Researcher: Which surface does the nanobody cover on this target, a DUF1310 family protein from Listeria?

Target: MGLHRRRQTSEVNVVYSDEAKQVFNDDIKLIDTKAFIKEGIIQSYEVDKESIEPNPMGGILVALVINKDSALKLTYTLNKRNGSFKG

Starting nanobody: QVQLVESGGGLVQPGGSLRLSCAASGSTSGIVLSGWYRQAPGEQRESVASMLRSGSTKYADSVKGRFTISRDNAKNTVALQMNSLKPEDTAVYYCHAVVREGTMGLNYWGQGTQVTVSS

Structure prediction before any mutation:
């Protein structure tokens, strides 16, 4: 079975979607309410493309690199419910 | 859950120094952001200094060069060294931590410690 094989095209499209971006933005702002403005400590994130993989229990695993600092990654499982993603 | 307990507040003259300490206990391994806020009477609570799990720091412009946040992971403590204190620094100072559980950020606050800077 290829369940634990990386499904790069399908999973990558979901992770880079506008819907997923909104989930990431919302979660980061729960951590830092001033994220992405001068007063915040979190200024940026980028998807760690090598981290993208299907979760055997459902959803898509992905890590975000915070502030371009590879020592600080936040791991997410993206889940779909009623056509929208939940973090 | 996480419990935060501040210590080190008090009365000090302008130009003096204080060191605040915040002891964290409970399920502390999930802390991704910690720091200090303050609130003066009639003011909104404002961030003073914060530190990401990686060690990166951020300071309010009004305290840069005077305040230093530090962390002791072995003791689960976060400290704020406050030098060159001004009357404008008078406030209740709160320890703050954000714990990430799954996709949620949970905010924890200490009870606060009073810092008074007056001549």
């Amino acid at each position: 079975m290829g369940l634990h094989r990386r499904r790069q095209t399908s999973e990558v499209n979901v992770v880079y979607s506008d819907e997923a971006k909104q989930v990431f933005n919302d979660d980061i702002k729960l951590i830092d309410t001033k994220a992405f403005i001068k007063e915040g400590i979190i200024q940026s994130y980028e998807v760690d493309k090598e981290s993208i993989e299907p979760n055997p229990m459902g959803g898509i695993l992905v890590a975000l690199v915070i502030n371009k600092d590879s020592a600080l990654k936040l791991t997410y499982t993206l889940n779909k419910r009623n056509g929208s993603f939940k973090g | 859950q996480v419990q935060l307990v501040e210590s080190g507040g008090g009365l000090v003259q302008p130009g003096g120094s204080l060191r605040l300490s915040c002891a964290a206990s409970g399920s502390t391994s999930g802390i991704v952001l910690s720091g200090w806020y303050r609130q003066a009477p009639g003011e909104q609570r404002e961030s003073v200094a914060s530190m990401l799990r990686s060690g990166s720091t951020k300071y309010a412009d009004s305290v840069k060069g005077r305040f230093t946040i530090s962390r002791d992971n072995a003791k689960n403590t976060v400290a704020l060294q406050m030098n060159s204190l001004k009357p404008e620094d008078t406030a209740v100072y709160y320890c703050h931590a954000v714990v990430r559980e799954g996709t949620m950020g949970l905010n924890y606050w200490g009870q606060g410690t009073q810092v008074t800077v007056s001549s």

Modeller: It covers a helical stretch carrying the target's D27, L30 and I31, a loop from K38 to I42, and a strand from L72 to Y76. The binder's CDR1 meets I31 and I41, CDR2 lies against the loop and L72, and CDR3 spans helix and strand. Both chains are numbered sequentially, without an antibody scheme. All structures and effects here are computed predictions, plausible but unconfirmed by measurement.

Researcher: The first trial is S56A, in the binder's CDR2. What happens?

Modeller: It is predicted to weaken binding. S56 only grazes the target's I41 and D69, yet the alanine variant cannot be placed reliably. Such faint contacts do not explain the loss. The starting nanobody remains the working design.

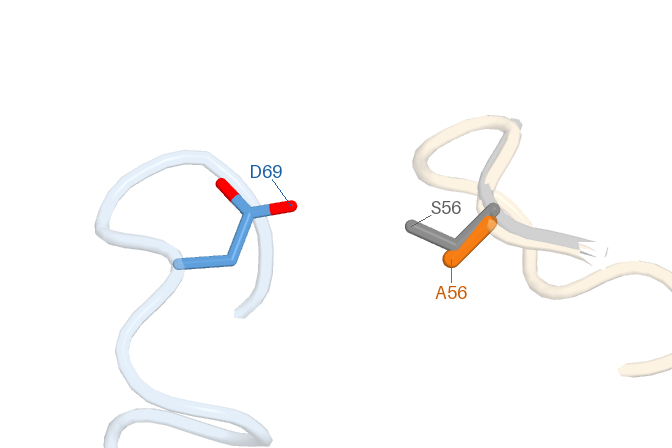
S56A near target D69, with the old side chain gray, the new one orange and target residues blue. Dashes in these pictures mark polar contacts in a single prediction; the description keeps to bonds found in a majority of the models.

Researcher: What about L33F+V98M+G105A?

Modeller: Computed binding goes down, so none is kept. L33 in CDR1 rests on target I31 and I41, while in CDR3, V98 meets target I31 and G105 brushes L30. The variant's placement is uncertain. All three residues grow, which may crowd the helix, but their effects cannot be separated.

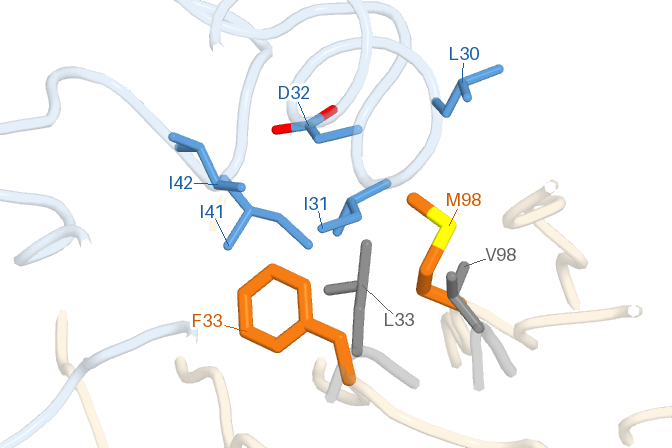
L33F and V98M beside target L30, I31, D32, I41 and I42.

Researcher: And V98A alone?

Modeller: It is predicted to strengthen binding greatly, and enters the working design. Alanine still contacts target I31, and binder N107 gains a hydrogen bond to the backbone of target L30. Removing valine's two methyl groups probably lets CDR3 settle closer to the helix.

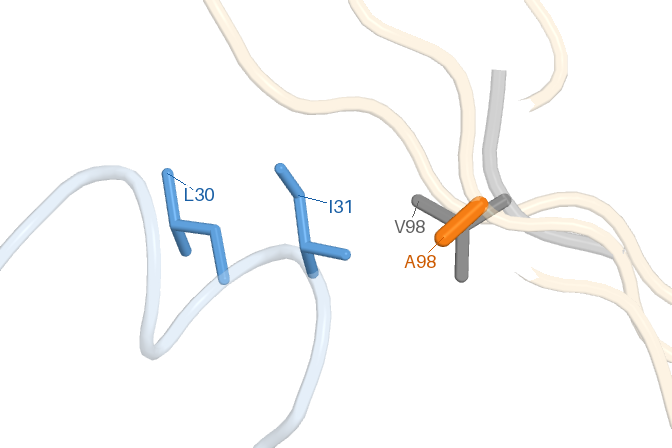
V98A beside target L30 and I31.

Researcher: How does S54Y fare in CDR2?

Modeller: It scores far below the working design. The serine sits against target L72, and with tyrosine no dependable binding arrangement emerges. There may be too little room here for an aromatic ring.

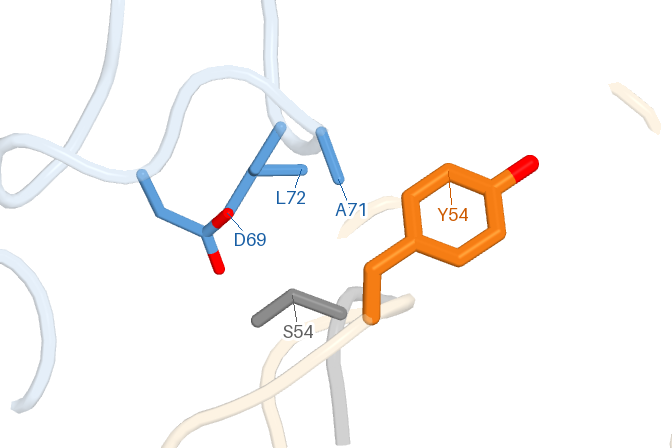
S54Y near target D69, A71 and L72.

Researcher: What does S50Y+R53L+T103A do?

Modeller: Computed binding goes down sharply, and the set is dropped. S50 skims target I41, and R53 lies on target L72 while hydrogen bonding to the K73 backbone. T103 in CDR3 touches target T77 and G87, bonding to the latter's backbone. The new contacts are unresolved. Leucine and alanine cannot form side-chain hydrogen bonds, and tyrosine adds bulk, so any of the three could contribute.

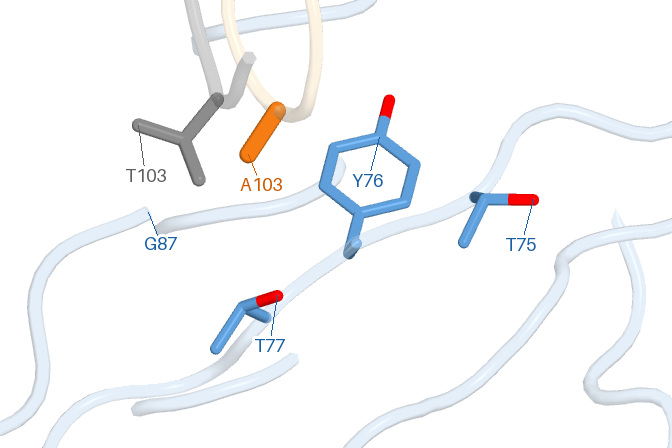
T103A near target T75, Y76, T77 and G87.

Researcher: Back in CDR1, what comes of L33P?

Modeller: It is predicted to impair binding severely. Leucine reaches target I31, D32 and I41, whereas the proline variant has no trustworthy placement. Proline has less reach and restricts the backbone, which may distort CDR1 where it bridges helix and loop.

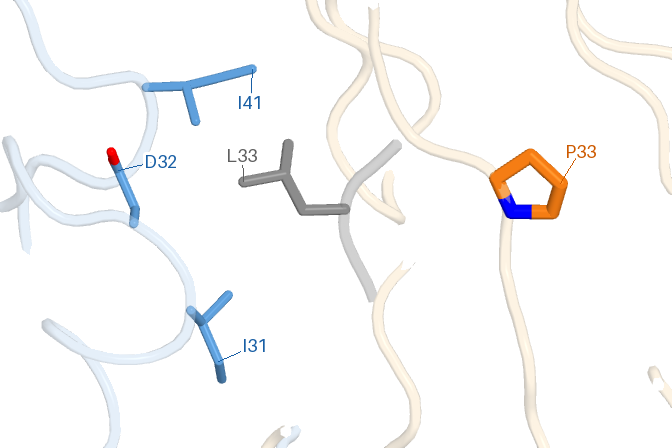
L33P beside target I31, D32 and I41.

Researcher: And L33I+V99A+G105P?

Modeller: This is expected to be a stronger binder, and all three join V98A in the working design. I33 keeps target D32 and I41 but leaves I31, which A99 now lightly touches. P105 trades glycine's backbone hydrogen bond to target D27 for packing against L30. Binder L52 and K58 lose contact with target I42 and G40, respectively. Proline may stiffen CDR3 while offering the helix a nonpolar ring, but no substitution can be credited alone.

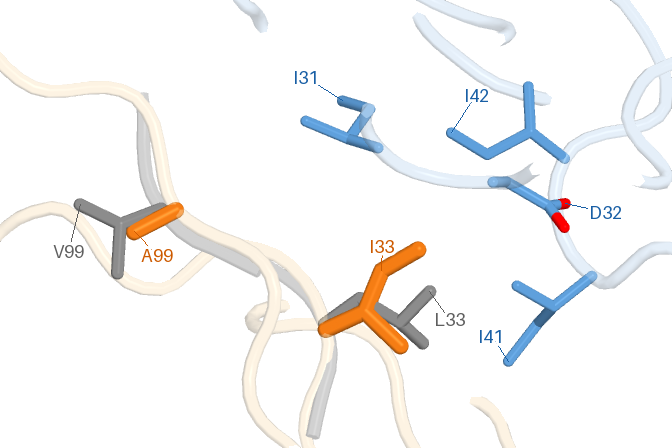
L33I and V99A near target I31, D32, I41 and I42.

Researcher: What follows from L52Y+T103S+P105E?

Modeller: The variant scores far below the working design. L52 bridges target I41 and L72, T103 meets target G87, and P105 covers target L30. Afterwards the binder's position is in doubt. Tyrosine could crowd the aliphatic patch, or glutamate could be repelled by target D27 nearby.

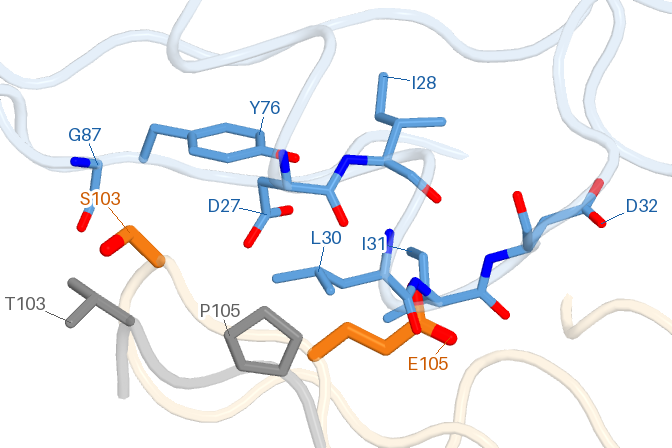
P105E and T103S with target D27, L30, I31, Y76 and G87.

Researcher: How does S56A behave in the present working design?

Modeller: Computed binding is essentially unchanged, so serine stays. Either residue only brushes target I41. The same substitution scores below the starting nanobody in the first trial, so its effect seems to depend on the surrounding sequence.

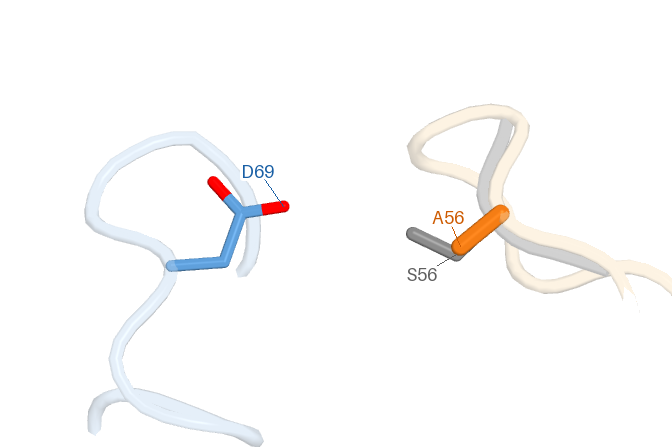
S56A near target D69.

Researcher: What about A98I?

Modeller: It is predicted to weaken binding greatly. Alanine fits against target I31, but the isoleucine variant finds no convincing fit. A larger, branched side chain probably holds CDR3 away from the helix, despite its hydrophobic partner.

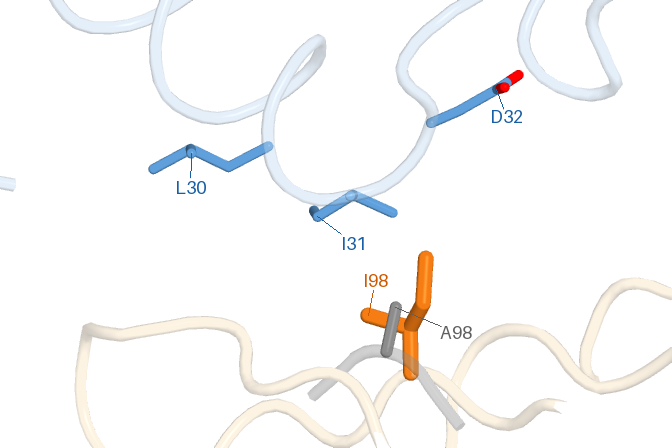
A98I beside target L30, I31 and D32.

Researcher: And L52F+S54N+R100H?

Modeller: Computed binding goes down steeply. F52 retains target I41 and L72, and N54 retains L72 and the hydrogen bond to target D69. H100 still meets target Y76 but lacks arginine's salt bridge to D27 and hydrogen bond to the T75 backbone. Elsewhere, binder I33, Y37 and S47 gain contacts on the target loop, while V32, I33 and R53 lose target I31, D32 and L72, respectively. Losing the arginine is a plausible cause, though it is not isolated here.

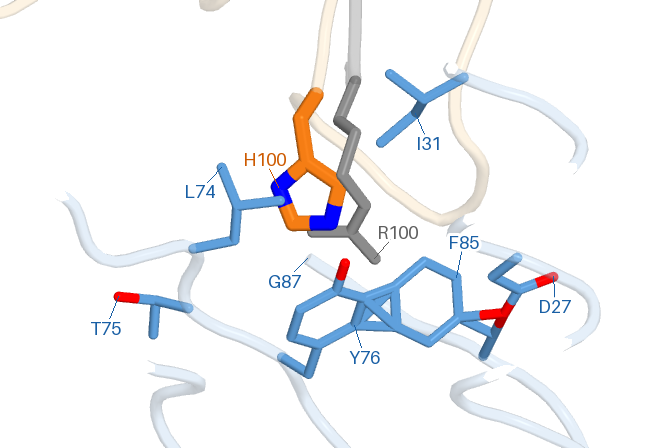
R100H among target D27, I31, L74, T75 and Y76.

Researcher: What does R100T do by itself?

Modeller: It is predicted to impair binding, so arginine stays. Threonine contacts target I31 and L74 but gives up the links to D27, T75 and Y76. Binder V32 and T103 also come away from target I31 and G87. A short, neutral side chain apparently cannot tie the helix's acidic residue to the strand as arginine does.

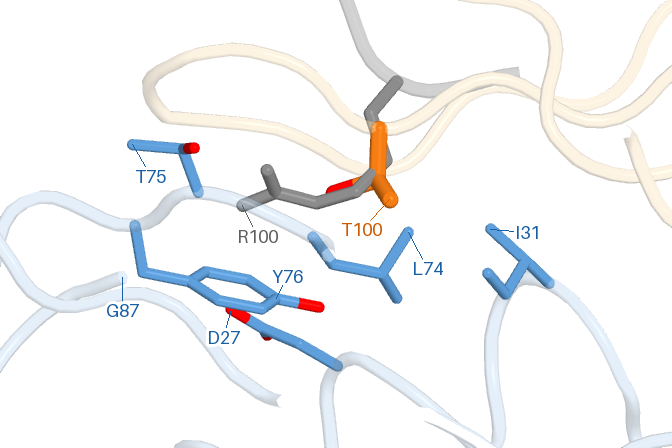
R100T among target D27, I31, L74, T75 and Y76.

Researcher: How does I33T compare?

Modeller: It scores below the working design. Isoleucine presses against target D32 and I41, while threonine merely grazes I31 and I41. Binder P105 gains contact with target D27, without making up the difference. Threonine keeps isoleucine's branching, so the loss likely reflects its smaller, more polar surface.

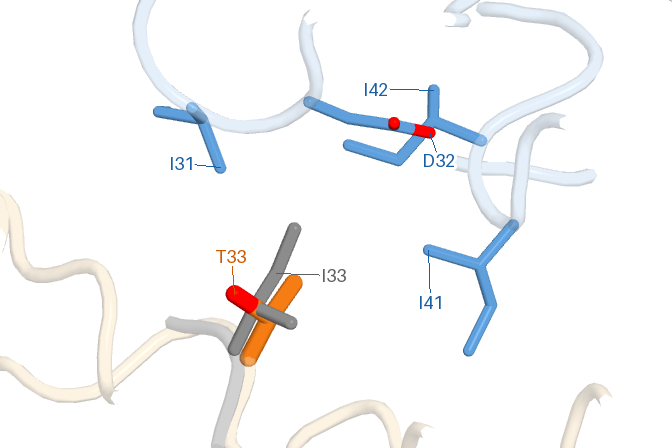
I33T beside target I31, D32, I41 and I42.

Researcher: And T103G, in CDR3?

Modeller: Computed binding goes up, and the working design takes the glycine. Threonine rests on target G87, whereas glycine only skims G87 and D27. The contacts do not explain the gain, though glycine's backbone freedom may ease the turn of the loop.

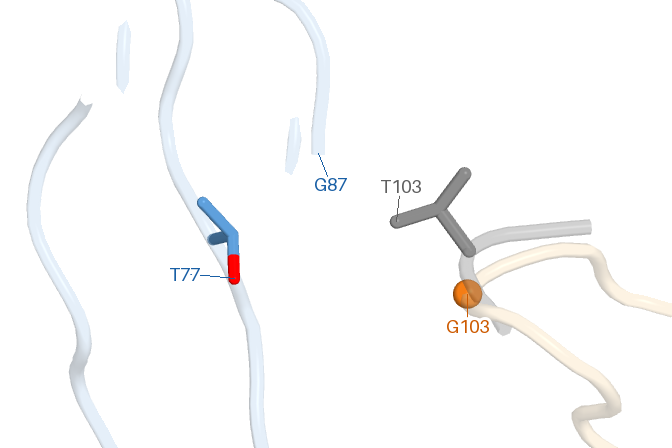
T103G near target T77 and G87.

Researcher: What happens with L52D?

Modeller: The variant is expected to be a much weaker binder. Aspartate still lies against target I41 and L72, but binder R53 loses its bond to the target's K73 backbone, and binder K58 leaves target E39. Burying a charge between hydrophobic side chains is probably costly, because it must shed water without gaining a partner.

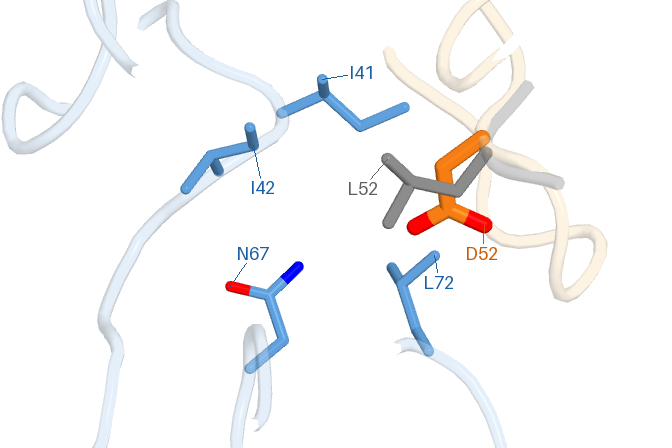
L52D among target I41, I42, N67 and L72.

Researcher: And R53K, next door?

Modeller: It scores about level with the working design, which keeps arginine. Lysine has only slight contact with target L72 and lacks the hydrogen bond to the K73 backbone. Those contacts therefore seem dispensable, at least when the positive charge remains.

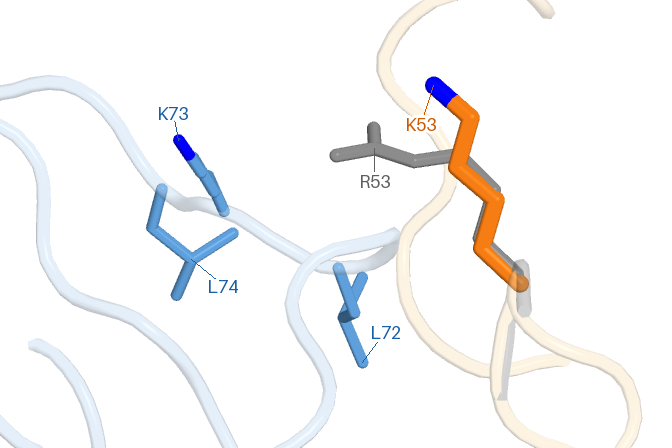
R53K beside target L72, K73 and L74.

Researcher: What does A98V do, restoring the starting residue?

Modeller: It is predicted to weaken binding, so alanine remains. Valine still touches target I31, but binder N107 loses its bond to the target's L30 backbone, and binder R100 no longer packs against target D27 and L74. This mirrors V98A and suggests that a small residue here lets other parts of CDR3 reach the target.

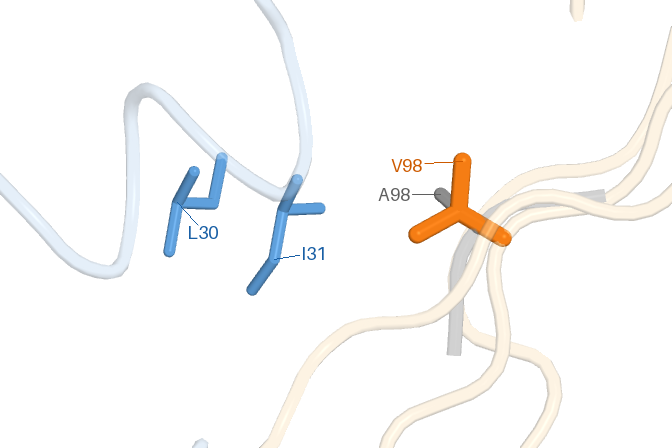
A98V beside target L30 and I31.

Researcher: How about L52N+T57P+R100K?

Modeller: Computed binding goes down a long way. L52 covers target I41 and L72, T57 brushes I41, and R100 engages target D27, I31 and L74 through Y76. The variant's contacts cannot be assigned reliably. Asparagine brings polarity to a nonpolar patch, proline may bend CDR2, and lysine lacks arginine's broad hydrogen-bonding group, but their shares in the loss are unknown.

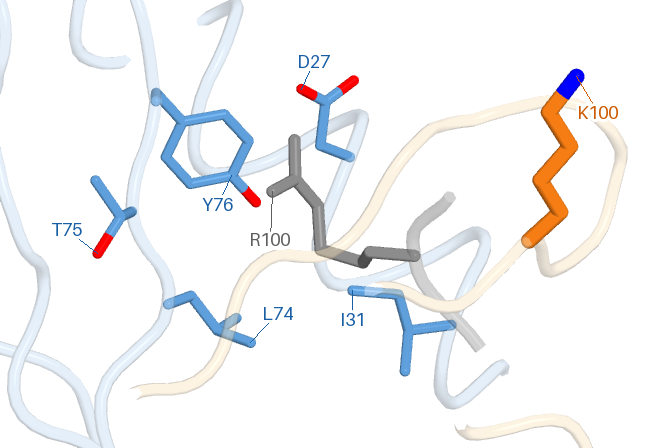
R100K among target D27, I31, L74, T75 and Y76.

Researcher: And S50N?

Modeller: Computed binding holds about steady, and serine is retained. Both residues make only glancing contact with target I41, so this modest polar exchange seems to matter little.

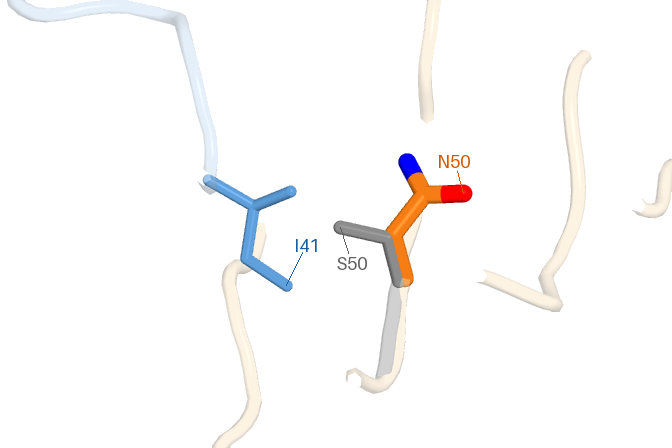
S50N near target I41.

Researcher: Which design comes out best overall?

Modeller: The one carrying L33I+V98A+V99A+T103G+G105P. It is expected to be a much stronger binder than the starting nanobody, and its interface is predicted with confidence.

Final nanobody: QVQLVESGGGLVQPGGSLRLSCAASGSTSGIVISGWYRQAPGEQRESVASMLRSGSTKYADSVKGRFTISRDNAKNTVALQMNSLKPEDTAVYYCHAAAREGGMPLNYWGQGTQVTVSS

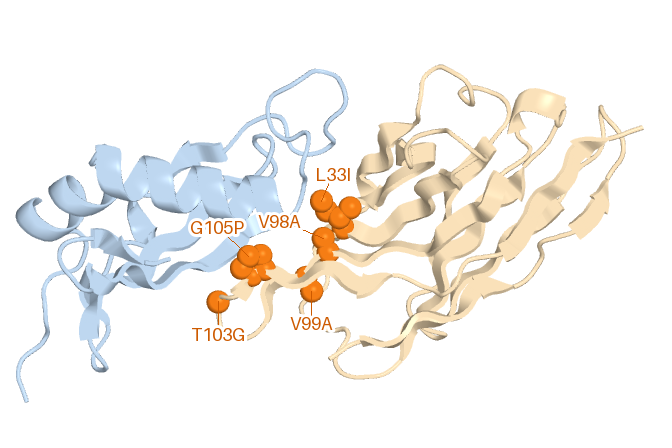
The final complex, with the target pale blue, the binder pale orange and side chains that differ from the start as orange spheres.

Researcher: What does this target want from a binder?

Modeller: The predictions favor medium-sized aliphatic side chains on its hydrophobic patches: binder I33 across target I31 and I41, and binder L52 between target I41 and L72. They also favor arginine at binder position 100, pairing with target D27, bonding to the T75 backbone and lying along I31, L74 and Y76.

Against the helix, they favor a small residue at binder position 98, where alanine appears to let N107 reach the target's L30 backbone. Glycine is preferred to threonine at 103. Binder P105 covers target D27 and L30, although its support, like that for A99, comes only from combined substitutions. Binder V32, S54 and K58 complete the modelled interface, meeting target I31, D69 and the K38 backbone, respectively, while position 53 tolerates lysine and 50 tolerates asparagine.

The predictions argue against larger side chains at binder position 98, tyrosine at 54, aspartate at 52, proline or threonine at 33, and a short, neutral residue at 100.